# Side-chain changes in a minibinder against a Burkholderia cupin

The site on this cupin domain-containing protein from Burkholderia mixes hydrophobic side chains with charges of both signs and exposed loop backbone. A binder must cover the nonpolar surface while compensating polar groups for the water they lose. All structures and binding effects described here are computed, and none has been measured.

Target sequence: MKLGLNESLARLDDEGTLFTTLFRHGTRDVELYRPRVEDGQTPHTRDEIDVITTGASRFVVDGRECGVAAGDTLFVPAHAAHRFVGFSDDFSTRVFFHGPEGGERARDA

Starting binder, 93 residues: MSEILEKARRVLKGVSEETLRKIAELIEKLGNPRIRAAFERVDGSVLSLNRFLNVLLDEIRRAREEGASEEEKENLEELFRLIFNIARDKARQ

The binder's fourth helix lies against target residues 15–19 and 36–38, while its fifth runs from the target loop around Gly40 to the strands bearing Phe19, Glu31 and Phe97. The starting design is the initial running best.

## Phe84Val

Predicted binding by the Phe84Val variant trails that of the running best. In the fifth helix, the phenylalanine touches target Leu18, Phe19, Tyr33, Gly40 and Gln41, whereas valine reaches only Gly40. Binder Arg88 also loses its hydrogen bond to target Gln41. Valine is probably too short for this space.

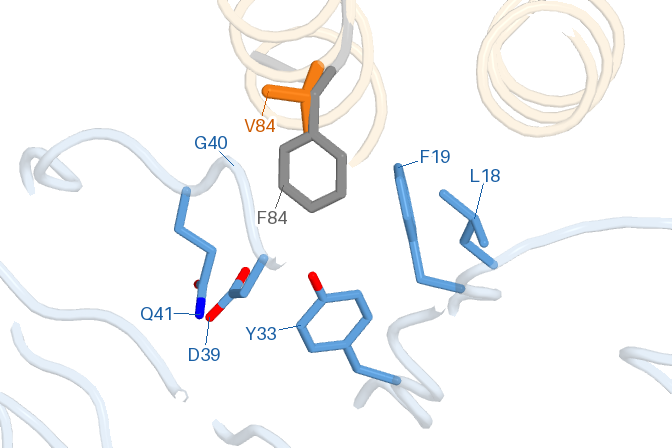
Phe84Val near target Phe19, Tyr33 and Gly40, with the old side chain gray, the new one orange and target residues blue. Only one of the repeated predictions is pictured each time, with dashes for its possible hydrogen bonds; the discussion ignores those that don't recur across predictions.

## Phe80Leu

Per the model, Phe80Leu probably enhances recognition of the target, and it is carried forward. Leucine keeps the ring's contacts with target Glu38 and Gly40, while binder Ile60 and Arg81 now meet target Val37 and Gly40, respectively. The smaller side chain may let both helices settle against this loop.

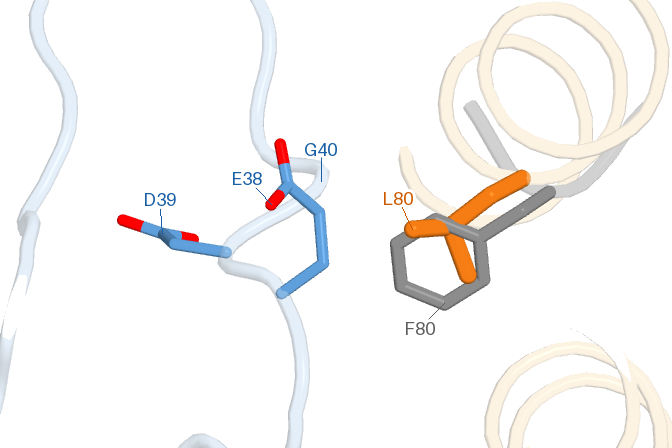
Phe80Leu beside target Glu38, Asp39 and Gly40.

## Asn54Trp

Against the running best, the Asn54Trp variant is expected to bind far more weakly. This fourth-helix asparagine hydrogen-bonds to target Arg36 and the backbone of target Gly16. Tryptophan rests against both without those bonds, and binder Asp58 loses its salt bridge to Arg36, suggesting that bulk disrupts a polar network.

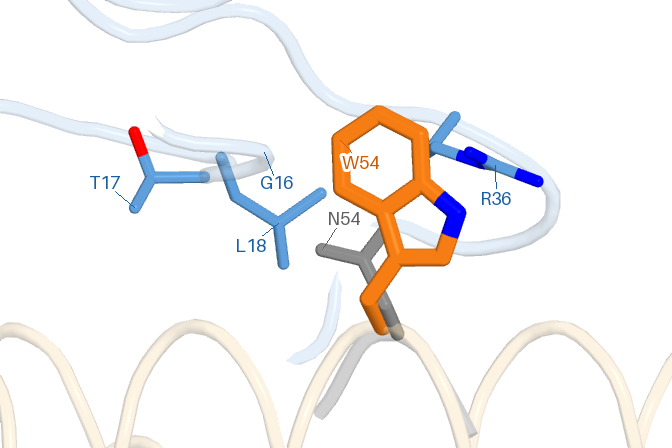
Asn54Trp with target Gly16, Thr17 and Arg36.

## Leu57Tyr

Computed binding by the Leu57Tyr variant falls far below that of the running best. Leucine sits among target Leu18, Arg36, Val37 and Glu38. A larger, more polar ring may not fit there, but the variant cannot be placed reliably on the target, so its contacts are unknown.

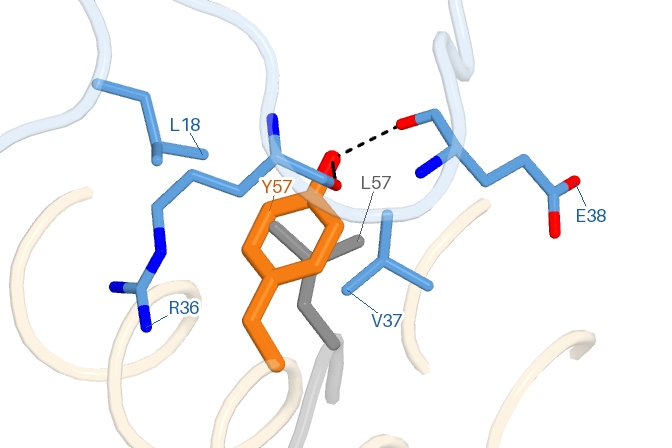
Leu57Tyr with target Leu18, Arg36, Val37 and Glu38.

## Leu47Asn

The model suggests that Leu47Asn leaves recognition intact, and leucine stays. Early in the fourth helix, it leans on target Glu15, while asparagine only grazes target Glu15 and Thr17. This packing apparently contributes little.

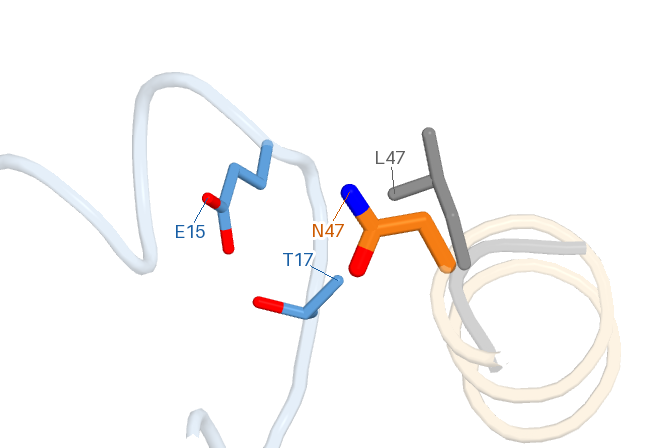
Leu47Asn near target Glu15 and Thr17.

## Asn54Ala

The Asn54Ala variant is predicted to bind much more weakly than the running best. Alanine loses the hydrogen bonds to target Gly16 and Arg36, along with packing against target Leu18. Since both small and large replacements fare badly, asparagine's polar amide is probably what matters.

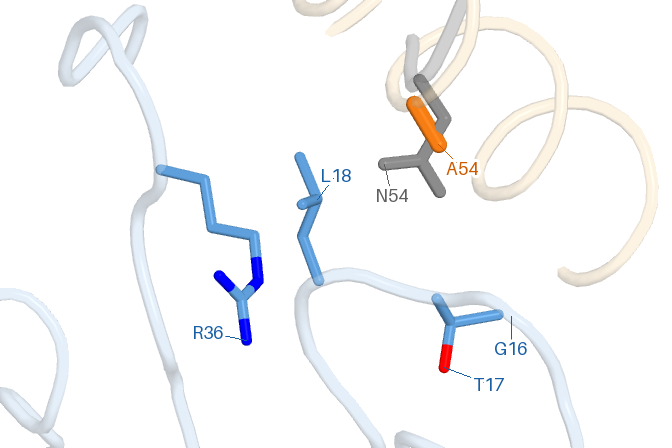
Asn54Ala with target Gly16, Leu18 and Arg36.

## Arg88Leu

Modelled binding by the Arg88Leu variant lags far behind that of the running best. From the fifth helix, arginine lies against target Phe19 and Phe97, pairs with target Glu31 and hydrogen-bonds to target Gln41. Leucine merely touches Phe19 and Gln41. Binder Arg92 takes up a salt bridge to Glu31, apparently without making good the loss.

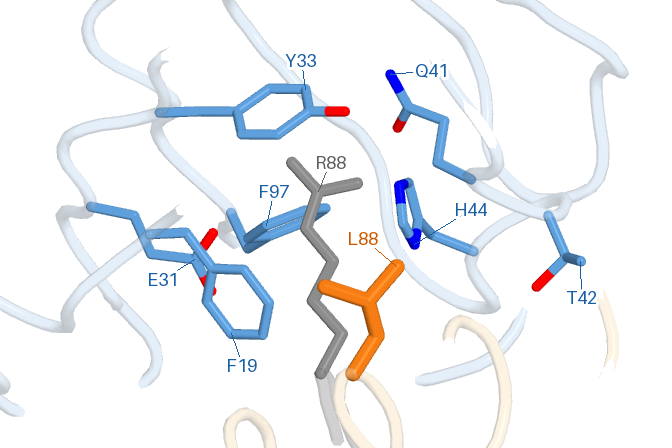
Arg88Leu among target Phe19, Glu31, Gln41 and Phe97.

## Arg81Asn

According to the model, Arg81Asn probably preserves recognition, and it is not adopted. Arginine contacts target Gly40 and Thr42, and asparagine retains only Thr42, so the longer reach seems dispensable.

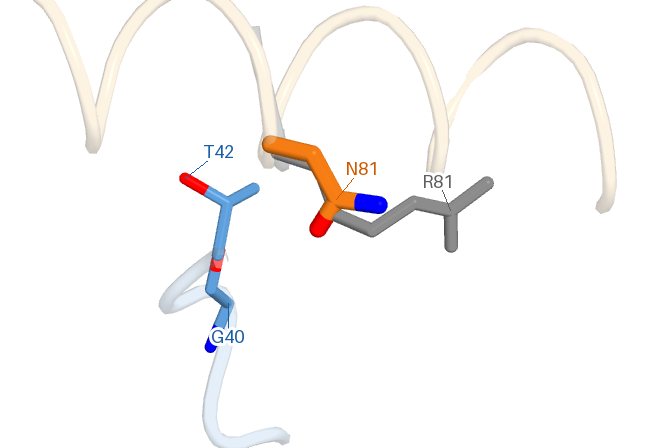
Arg81Asn beside target Gly40 and Thr42.

## Asn50Tyr

Compared with the running best, the Asn50Tyr variant has far weaker predicted binding. Both side chains lie against target Thr17 and Phe19, but tyrosine loses the hydrogen bond to the backbone of target Leu18. Binder Leu53 and Ala87 also lose contact with target Leu18 and Phe19, respectively, as though the ring holds the surfaces apart.

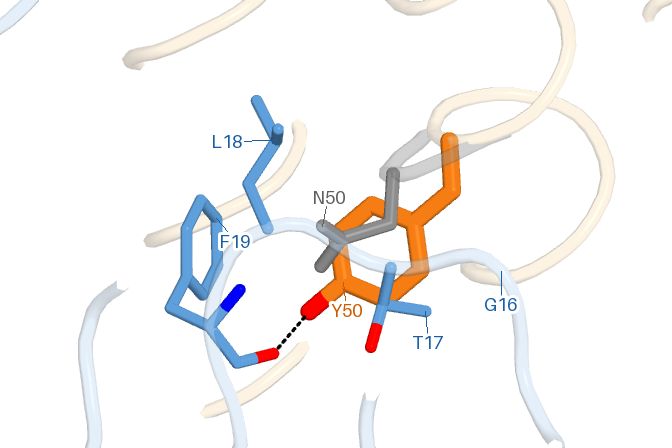
Asn50Tyr with target Thr17, Leu18 and Phe19.

## Ile60Val

Predicted binding by the Ile60Val variant falls short of the running best. Both fourth-helix side chains touch target Val37, so the contacts do not explain the difference. Losing a carbon may make the packing less snug.

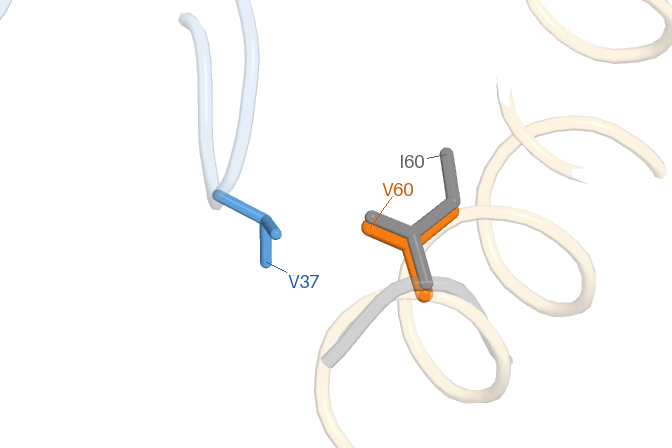
Ile60Val against target Val37.

## Phe84Gln

In the model, Phe84Gln probably leaves recognition unchanged, and phenylalanine is retained. Glutamine gives up target Phe19, still touches target Gly40 and Gln41, and hydrogen-bonds to target Tyr33 and the Gly40 backbone. These bonds, unavailable to valine's side chain, may offset the lost aromatic packing.

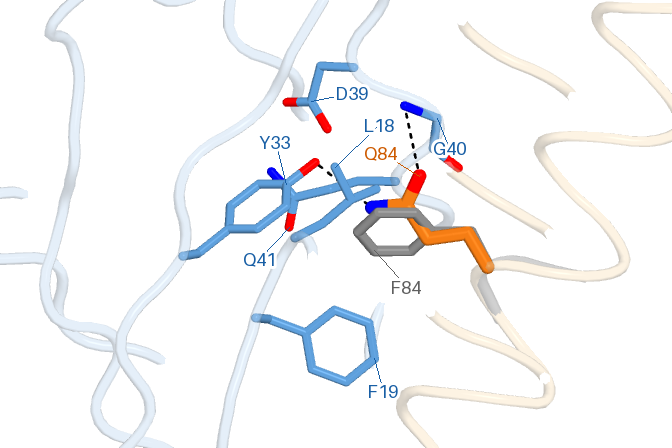
Phe84Gln among target Phe19, Tyr33, Gly40 and Gln41.

## Arg92Glu

The Arg92Glu variant and the running best are expected to bind about equally, so arginine stays. At the end of the fifth helix, it touches target Asp29 and Phe97 but lies near the like charge of target Arg46. Glutamate forms a salt bridge with Arg46 and loses the packing, effects that may cancel.

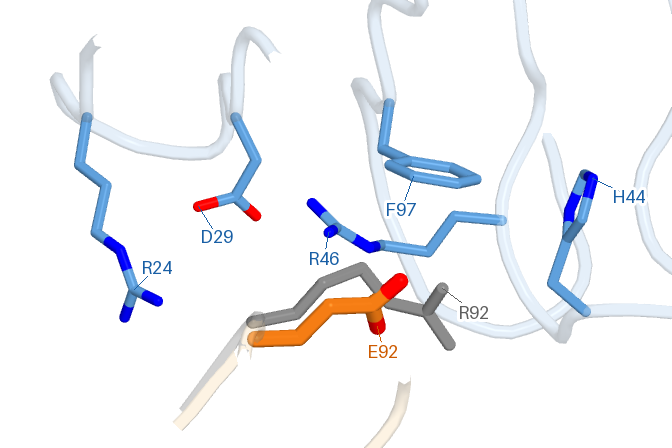
Arg92Glu near target Asp29, Arg46 and Phe97.

## Val46Ala

Computed binding by the Val46Ala variant resembles that of the running best, and the change is set aside. The fourth-helix valine only brushes target Phe19 and alanine makes no lasting contact, so there seems little to lose.

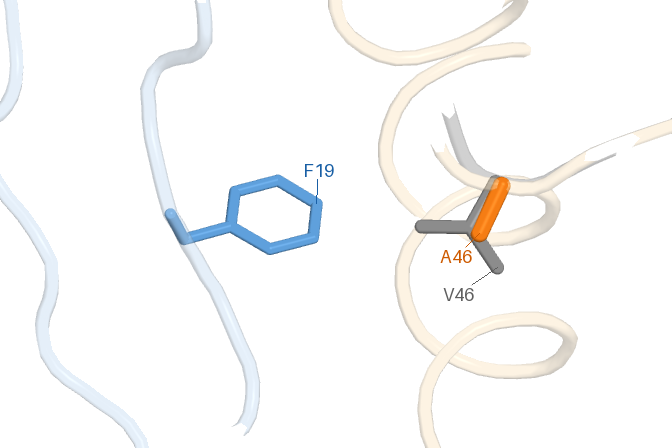
Val46Ala near target Phe19.

## Asn50Gln

Per the model, Asn50Gln probably improves recognition, and it joins Phe80Leu in the running best. Glutamine keeps the packing against target Thr17 and Phe19 and the hydrogen bond to the backbone of target Leu18. It also restores a bond to the Phe19 backbone that asparagine makes in the starting design. The longer amide may reach this backbone more easily, without tyrosine's bulk.

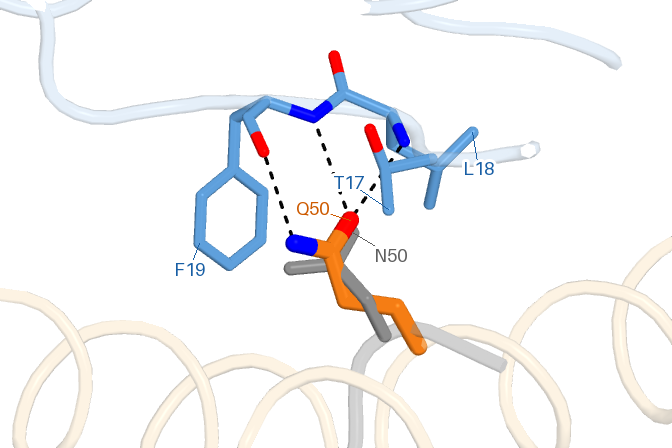
Asn50Gln with target Thr17, Leu18 and Phe19.

## Arg41Glu

The Arg41Glu variant is predicted to bind about as tightly as the running best and is not kept. Neither side chain at this third-helix position steadily contacts the target, which probably explains why charge reversal is tolerated.

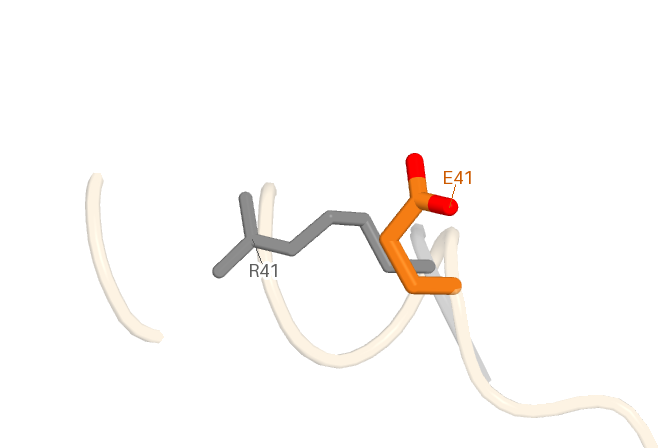
Arg41Glu, with no target residue close enough to draw.

## Asn32Asp

Modelled binding by the Asn32Asp variant roughly matches that of the running best, and asparagine remains. This binder loop position has no persistent target contact before or after, leaving the added charge without an evident partner.

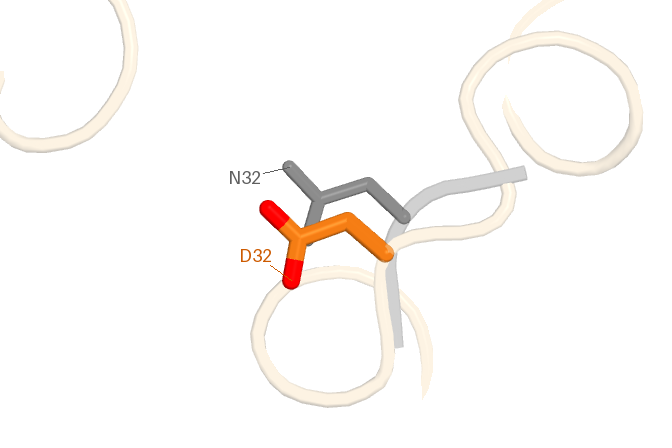
Asn32Asp, with no target residue near enough to show.

## Phe84Tyr

The model indicates that Phe84Tyr probably impairs recognition. Tyrosine hydrogen-bonds to target Tyr33 and trades contact with target Phe19 for Leu18. Meanwhile, binder Ile60 and Arg64 lose their hold on target Val37, and binder Arg81 leaves target Gly40. Unlike flexible glutamine, the rigid ring may gain its bond at the expense of neighbouring contacts.

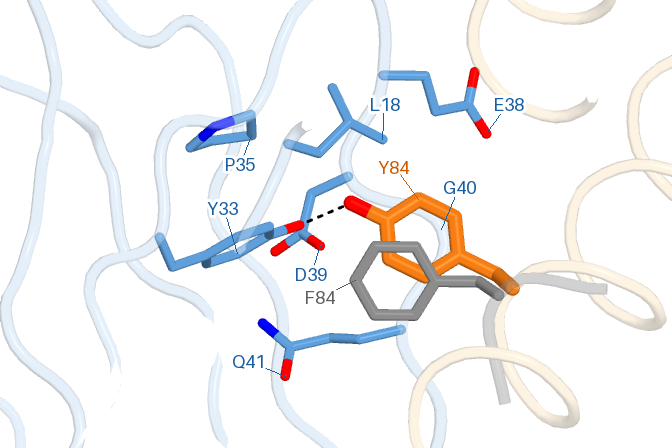
Phe84Tyr among target Leu18, Tyr33, Gly40 and Gln41.

## Arg92Gln

The Arg92Gln variant is predicted to bind more tightly than the running best and replaces it. Glutamine loses target Phe97, keeps target Asp29 and hydrogen-bonds to target Arg46, while its backbone bonds to target Arg24. Relief of repulsion from Arg46 is unlikely to be the whole reason, since glutamate offers that too. A neutral amide may better suit a position between opposite charges.

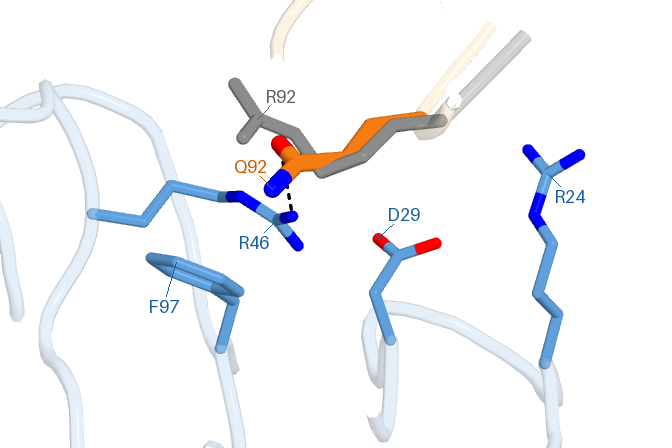
Arg92Gln near target Arg24, Asp29 and Arg46.

## Phe80Leu, Asn50Gln and Arg92Gln together

The best design overall carries these three changes. Its predicted binding is far better than that of the starting design, and its interface is modelled with confidence.

Final sequence: MSEILEKARRVLKGVSEETLRKIAELIEKLGNPRIRAAFERVDGSVLSLQRFLNVLLDEIRRAREEGASEEEKENLEELLRLIFNIARDKAQQ

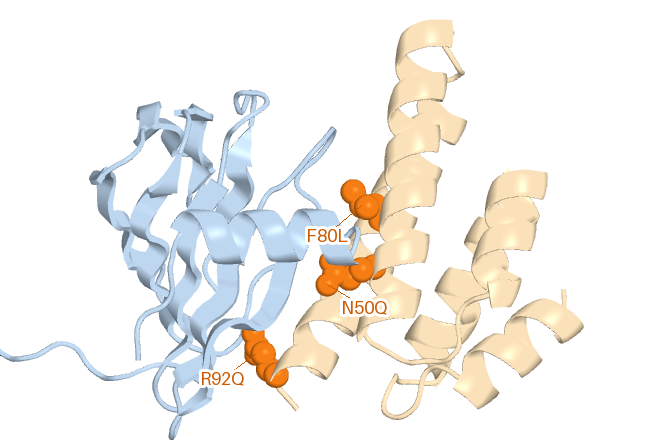
The final complex, with the target pale blue, the binder pale orange and the changed side chains as orange spheres.

## What this target wants from a binder

The predictions favor amides where the binder meets exposed target backbone: Gln50 against target Leu18 and Phe19, and Asn54 between target Gly16 and Arg36. They favor aliphatic packing from binder Leu57, Ile60 and Leu80 along the target loop from Arg36 to Gly40. Further along the fifth helix, they favor phenylalanine or glutamine at 84, Arg88 paired with target Glu31, and neutral Gln92 between target Asp29 and Arg46.

They disfavor large rings at binder positions 50, 54 and 57, loss of the polar group at 54 or 88, valine at 60 or 84, and tyrosine at 84. The changes tried at binder positions 32, 41, 46, 47 and 81 make little predicted difference.